Student: How does a binder grip a surface where greasy side chains lie among hydroxyl groups and exposed backbone? That is the problem posed by this site on a bacterial HTH merR-type domain-containing protein.

The target is: MFTVSGLATLASVTPDTVRHYVQIGLLQPRRNPDNGYKLFESADVHRLLFVRQAKSLGFTLNEIREILGHAQQGESPCPRVREIIHRRITENRRHLDELMTLQQRMESALVSWEAMPDSMPNGESVCHLIEEVMVPARSR

The starting minibinder is: SNKELEDIAEIIAVKLEELKENGYDEEIYRQVDAALEKLLEEAGDDEVFRIIYARLKKAFNEFLASQ

Computed backbone of the complex, before any changes:
């Protein structure tokens, strides 16, 4: 049997992470009848390593719990896993495109700003470089 | 058997944390080294305990490299 500390060391997580996963039902320890400490089995090590790997691929803890539930029921989780990752890839592509658009705006602004003289701040203006690009884009 | 292997692995994990917190200790080093050898021998072909062994062995080697 493993303690919280031993399990955390084995899985390279903090003891607080182990306790959190117990609280949300990803880990279900037994209690030592003598001292009330949480005790874990080798299967809990494997489950925690699985949870870590799934998190590194962008699955949420709720999705991971769903995946483990399918496996516990003797059902293949593979169709659901593929569905989730397809959606994540599409969402990530959209976020990448938004970042690329921001990058292009920053590069264009810098080209313009390098051609502009410095301005001194006053009570009416802070920096004319930023103020120049305050044109609303959503009207377009 | 699984309980015995789990107890060996727990002892190794606890002693590794003691080494990390307090620094190198020759007696603890020998205890961890011997317990790792026993864990590997007793694990045989058990896939889960081979994974546990590999992680504990890696952590031990990383600690030794940092000394």
């Amino acid at each position: 049997m493993f303690t919280v500390s031993g399990l955390a060391t084995l899985a390279s997580v903090t003891p607080d992470t182990v306790r959190h996963y117990v609280q949300i039902g990803l880990l279900q320890p037994r209690r030592n009848p003598d001292n009330g400490y949480k005790l874990f089995e080798s299967a809990d090590v494997h489950r925690l390593l699985f949870v870590r790997q799934a998190k590194s691929l962008g699955f949420t803890l709720n999705e991971i719990r769903e995946i483990l539930g399918h496996a516990q029921q003797g059902e293949s989780p593979c169709p659901r896993v593929r569905e989730i990752i397809h959606r994540r890839i599409t969402e990530n592509r959209r976020h990448l495109d938004e970042l690329m658009t921001l990058q292009q705006r920053m590069e264009s602004a810098l080209v313009s700003w390098e051609a502009m003289p410095d301005s001194m701040p006053n009570g009416e203006s802070v920096c004319h470089l930023i103020e120049e690009v305050m044109v609303p884009a959503r009207s377009r | 058997s699984n309980k015995e292997l789990e107890d060996i692995a727990e002892i190794i994990a606890v002693k590794l944390e003691e080494l990390k917190e307090n620094g190198y200790d020759e007696e603890i080093y020998r205890q961890v080294d011997a317990a790792l050898e026993k864990l590997l021998e007793e694990a045989g072909d058990d896939e889960v305990f081979r994974i546990i062994y590999a992680r504990l062995k890696k952590a031990f080697n990383e600690f030794l490299a940092s000394q």

Tutor: It has to cover nonpolar patches while giving buried polar groups hydrogen-bond partners. This one uses its first and third helices. All structures and binding effects here are computed, not measured.

Student: The first step combines E17D, I52M and R55D. The binder's Glu17 hydrogen-bonds to target Thr9, Ile52 rests on target Val45, and Arg55 bonds to the target's Ser12 and Leu10 backbone. What's the predicted binding outcome?

Tutor: A large reduction, with no reliable bound arrangement. Arg55 lies near the target's like-charged Arg52, but its hydrogen bonds may outweigh that repulsion. The other mutations could also contribute.

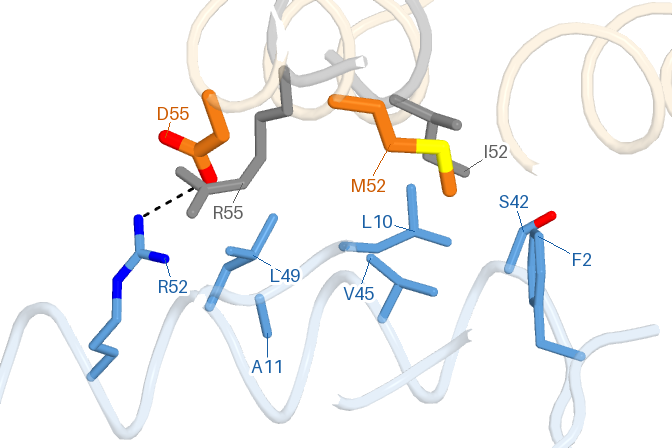
R55D and I52M are shown near target Leu10, Val45 and Arg52, with old side chains gray, new ones orange and target residues blue. Dashes in these pictures mark polar contacts in a single prediction; the text goes by what most predictions agree on, which may be fewer bonds.

Student: In A9L, E17L and R55V, those same polar residues change along with Ala9, which touches target Phe2. Is this predicted to improve on the start?

Tutor: No, it is far worse, and the binder cannot be placed confidently. Losing side-chain hydrogen bonds is one plausible cause.

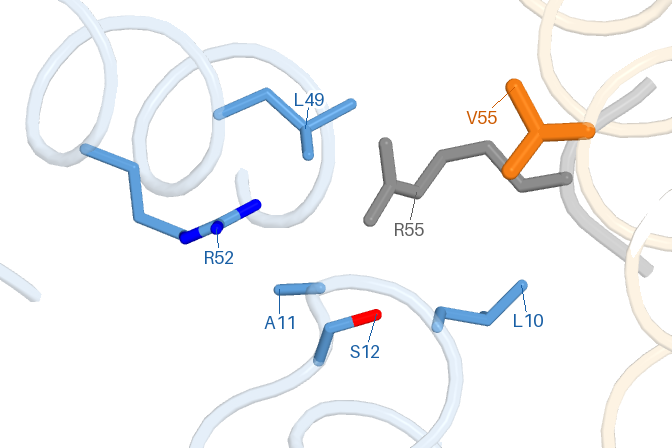
R55V is overlaid on the earlier pose beside target Leu10, Ser12 and Leu49.

Student: Glu10 hydrogen-bonds to target Thr3, and Val48 touches target Ser42. Do E10N and V48L sacrifice binding strength?

Tutor: No, predicted strength improves, making this the current lead. Asn10 keeps the bonds to Thr3's backbone and side chain, while Leu48 additionally reaches target His46. That extra coverage may help, though this step isolates neither mutation.

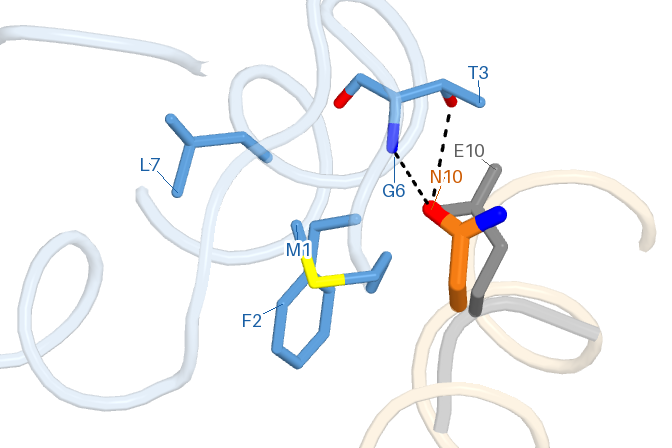
E10N is shown beside target Phe2 and Thr3.

Student: Would D25S, F49I and R50Q leave it binding any differently? Of the original residues, only Phe49 steadily contacts the target, at Ser42.

Tutor: Yes, more weakly, by prediction. Ile49 only grazes Ser42, suggesting that the aromatic ring fills this space better.

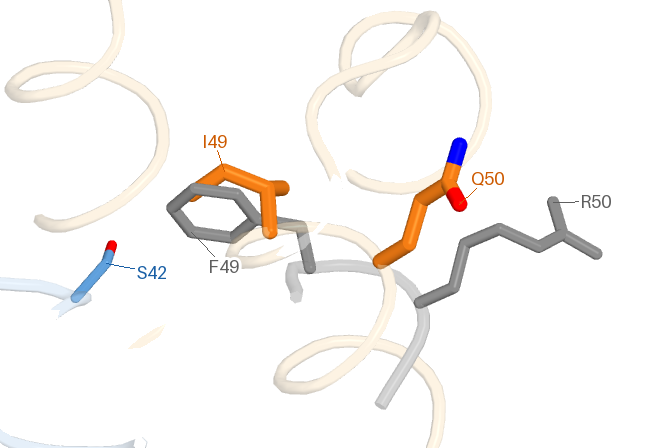
F49I and R50Q appear with target Ser42.

Student: R55K and L56M alter the hydrogen-bonding arginine and a leucine lying against target Leu10. Keep or toss?

Tutor: Toss; predicted binding is far worse, with no convincing complex. Lysine keeps the charge but perhaps cannot bridge several acceptors as arginine does. Methionine may share the blame.

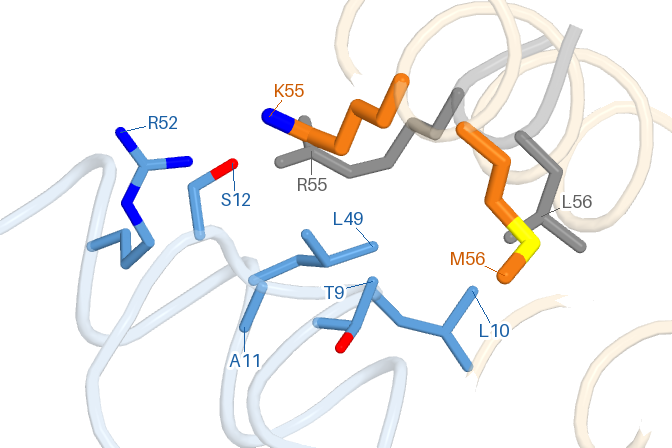
R55K and L56M are shown near target Leu10, Ser12 and Leu49.

Student: Ala13 sits against the target's Gly6 and Thr9. Suppose A13K were present. Would this be a poorer binder?

Tutor: Yes, a much poorer one is predicted, with no dependable placement. A long, charged side chain is probably hard to accommodate so close to the target helix.

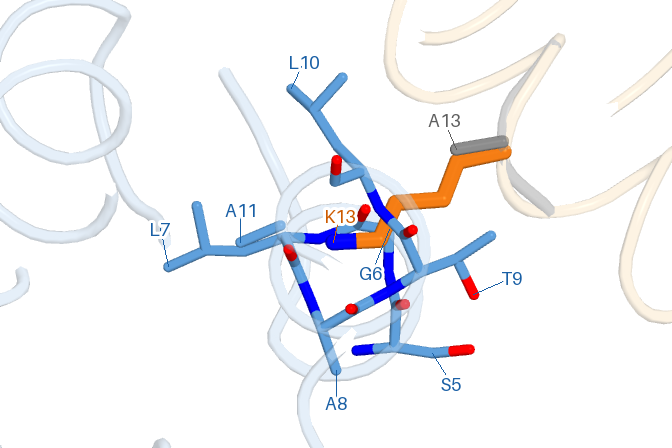
A13K is overlaid on the earlier pose near target Gly6 and Thr9.

Student: What's the outcome of E41A, F49I and A54E? The binder's Glu41 and Ala54 lack steady target contacts, while Phe49 meets target Ser42.

Tutor: A predicted reduction. Again Ile49 scarcely reaches Ser42. Two setbacks sharing F49I point toward that mutation, without isolating it.

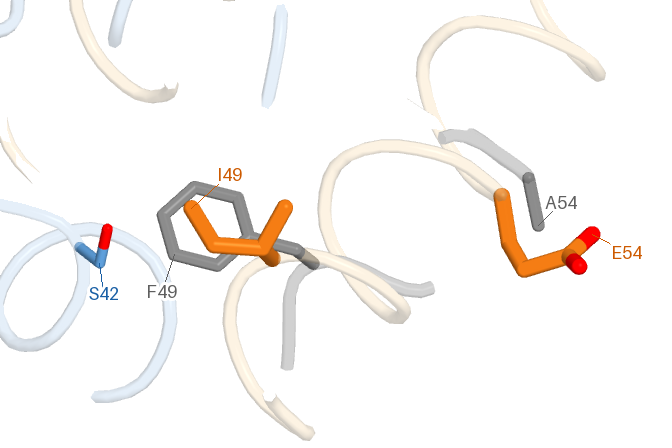
F49I and A54E appear with target Ser42.

Student: Lys3 grazes target Met1, Glu6 hydrogen-bonds to target Met1 and Ser42, and Asp7 bonds to Met1's backbone. Are K3A, E6V and D7I predicted to improve on the current lead?

Tutor: No, they are a large setback, leaving no trustworthy pose. Valine and isoleucine side chains cannot form those hydrogen bonds, which likely matters.

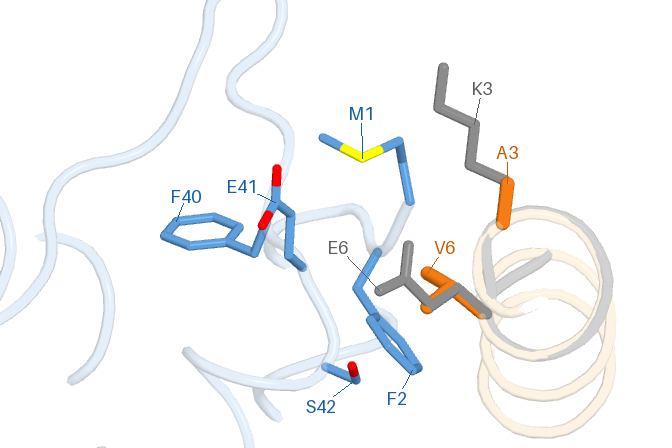
E6V and K3A are overlaid on the earlier pose near target Met1, Phe2 and Ser42.

Student: Do N10E, E18A and A59I sacrifice strength? Asn10 bonds to target Thr3; the other two have no steady target partner.

Tutor: No, predicted strength is preserved, and the lead stays. Glu10 makes the same hydrogen bonds, so either residue seems to serve. Ile59 merely brushes the target's Thr9, Leu10 and Ser12.

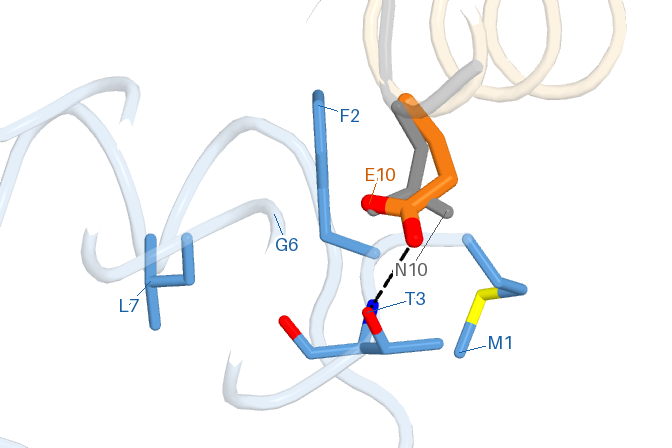
N10E is shown beside target Phe2 and Thr3.

Student: Would A59L alone, replacing that noncontacting alanine, leave it binding any differently?

Tutor: Yes, more strongly in the model, so it becomes the current lead. Leu59 settles against target Leu10, probably extending the nonpolar cover where isoleucine's shape fell short.

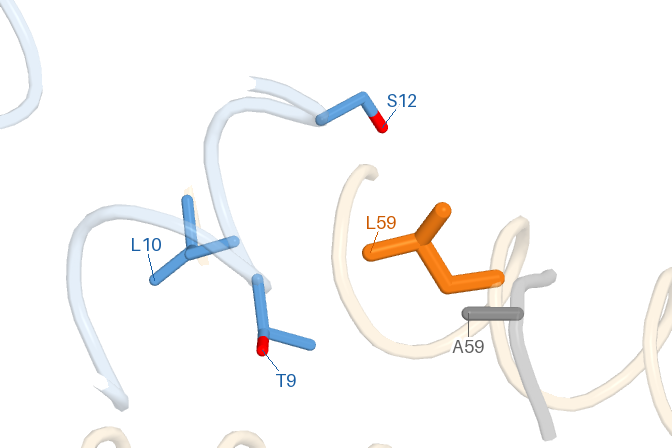
A59L appears with target Thr9, Leu10 and Ser12.

Student: D7E and E17A replace the hydrogen-bond partners of target Met1 and Thr9. Keep or toss?

Tutor: Either. Predicted binding is about the same, and the lead stands. Both bonds vanish, but Ala17 still touches Thr9 and Arg55 gains a bond to target Ala11's backbone, perhaps compensating.

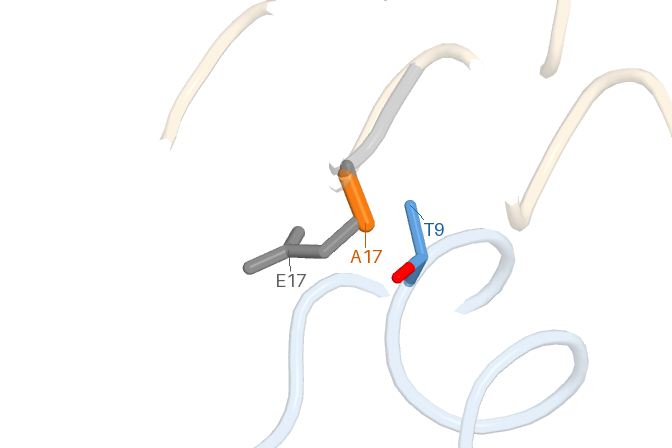
E17A is shown beside target Thr9.

Student: Ile52 lies against target Ser42 and Val45, and Leu59 against target Leu10. Suppose I52W and L59Q were present. A poorer binder?

Tutor: Yes, far poorer by prediction, with no credible docking. Tryptophan may crowd the interface, and polar glutamine may suit Leu10 badly.

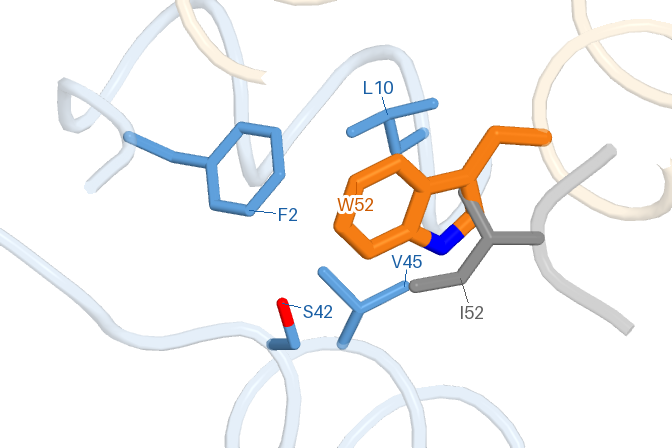
I52W appears among target Phe2, Leu10, Ser42 and Val45.

Student: Ile51 just skims target Leu49. What's the outcome of I51M?

Tutor: No meaningful predicted shift, so it is set aside. Met51 reaches target His46 and Leu49, but the added contact brings no evident benefit.

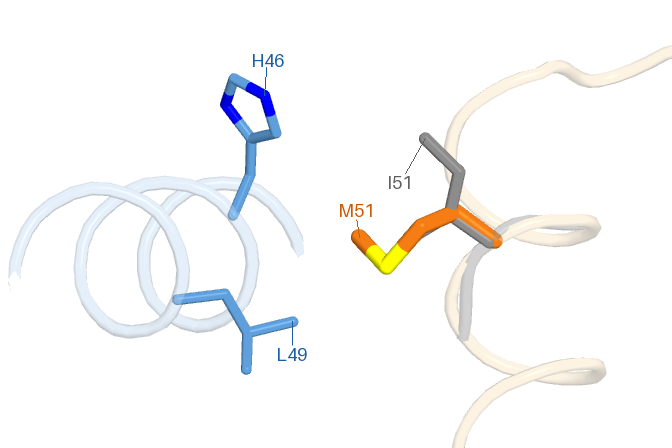
I51M is shown near target His46 and Leu49.

Student: Lys3 hardly meets target Met1. Is K3A alone predicted to be an improvement?

Tutor: No, roughly equal, and the lead is unchanged. Ala3 is similarly peripheral, which suggests E6V or D7I caused that earlier collapse.

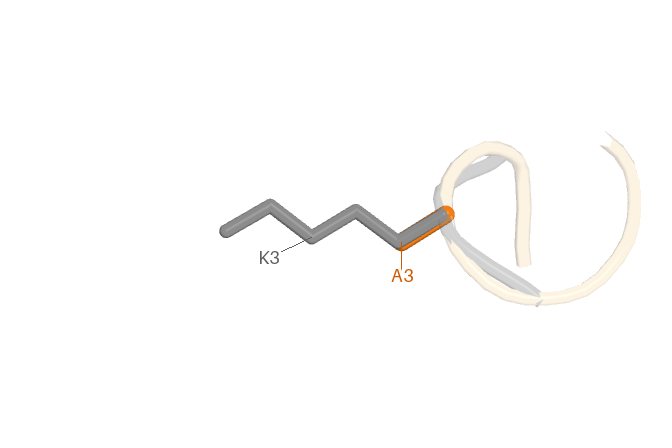
K3A is shown with no target residue close enough to draw.

Student: Asn10 bonds to target Thr3, Ala13 faces target Gly6, and Phe49 touches target Ser42. Do N10S, A13L and F49Y sacrifice strength?

Tutor: Yes, predicted strength falls. Leu13 adds contacts and Tyr49 retains Ser42, but Ser10 trades Thr3 for target Met1's backbone. Asp7 and Glu17 lose their hydrogen bonds and Leu59 leaves target Leu10, hinting that the binder shifts.

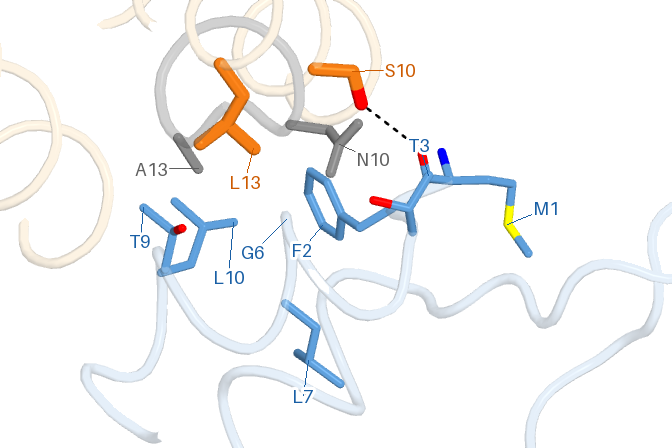
A13L and N10S appear near target Phe2, Thr3 and Gly6.

Student: Would E17G, D33I and I51M change binding? Glu17 bonds to target Thr9, Asp33 lacks steady target contact, and Ile51 skims target Leu49.

Tutor: Yes, stronger binding is predicted, and all three join the current lead. Gly17 nearly leaves Thr9, while Met51 rests on Leu49. Since I51M alone was neutral, the contacts don't explain the gain.

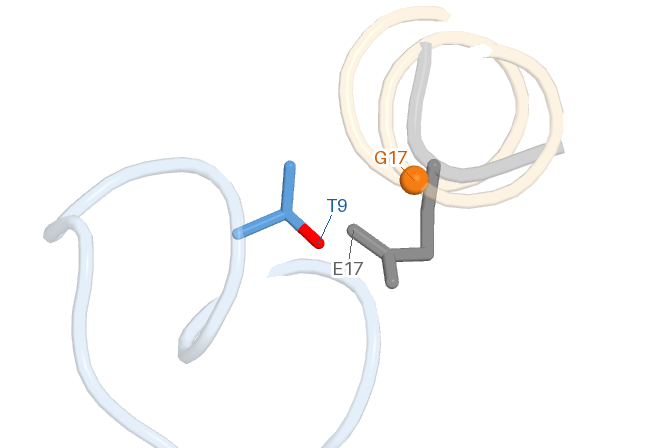
E17G is shown beside target Thr9.

Student: I11D, K58M and F60L all replace residues without lasting target contact. Keep or toss?

Tutor: Keep; predicted binding improves, giving a new current lead. None of the replacements engages the target either. Arg55 gains a bond to target Ala11's backbone, so the effect may be indirect.

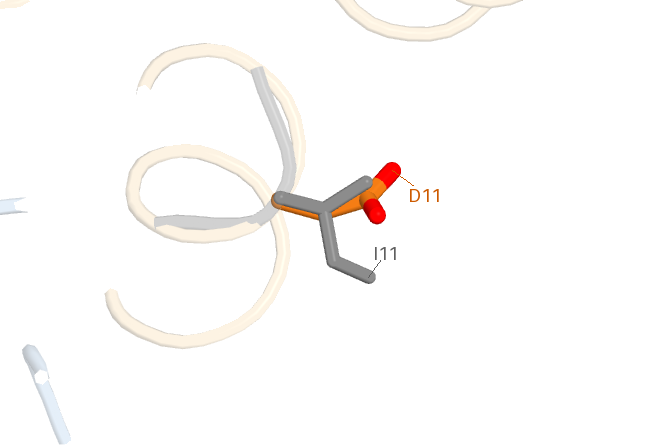
I11D is shown with no target residue close enough to draw.

Student: Asp7 bonds to target Met1, and Ile52 covers target Val45. With D7S and I52L, would this become a poorer binder?

Tutor: Yes, a far poorer one in the model. Ser7 loses the bond, Leu52 moves from Val45 to target Leu10, and Glu6 loses much of its packing. D7E gave up that bond harmlessly, so I52L is the likelier culprit, though unproven.

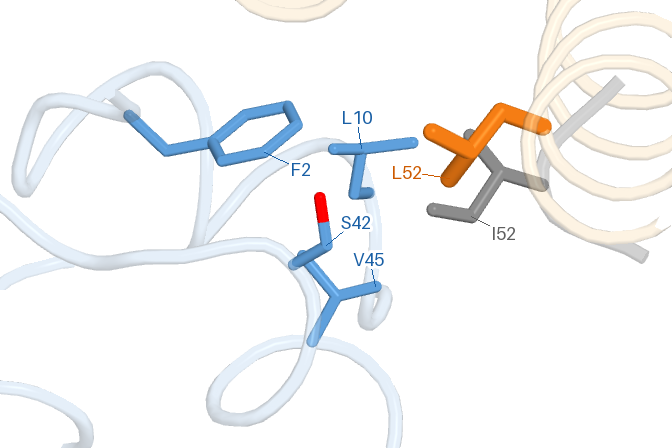
I52L appears among target Phe2, Leu10, Ser42 and Val45.

Student: Neither Glu18 nor Val32 steadily touches the target. What's the outcome of E18A and V32I?

Tutor: No meaningful predicted shift, so the lead holds. Both replacements stay off the interface. Arg55's bond to target Ala11 disappears, suggesting it matters little.

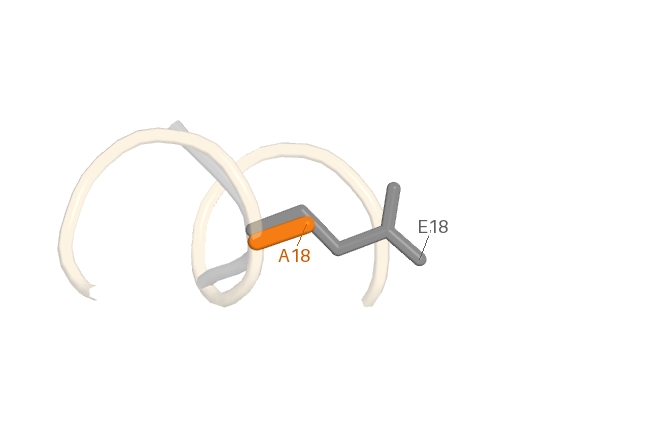
E18A is shown with no target residue close enough to draw.

Student: Which design comes out best?

Tutor: The one carrying E10N, I11D, E17G, D33I, V48L, I51M, K58M, A59L and F60L. It is predicted to bind far better than the start, with a confidently modelled interface.

Its sequence is: SNKELEDIANDIAVKLGELKENGYDEEIYRQVIAALEKLLEEAGDDELFRMIYARLKMLLNEFLASQ

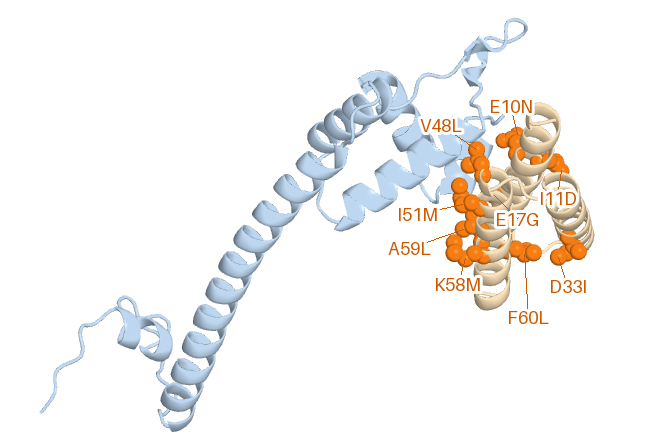
The final complex shows the target in pale blue and the binder in pale orange, with side chains changed from the start as orange spheres.

Student: So what does this target want from a binder?

Tutor: On the first helix, the predictions favor hydrogen-bonding side chains: Glu6 for target Met1 and Ser42, and asparagine or glutamate at position 10 for target Thr3. Small Ala9 and Ala13 fit against target Phe2 and Gly6.

On the third helix, they favor nonpolar cover: Leu48 and Phe49 at target Ser42, Ile52 on target Val45, and Leu56 and Leu59 around target Leu10. Arg55 adds hydrogen bonds to target Ser12 and the neighboring backbone.

They argue against lysine at position 13, and against replacing Glu6, Phe49, Ile52 or Arg55, even with similar residues in the last three cases, though those four changed only alongside other mutations.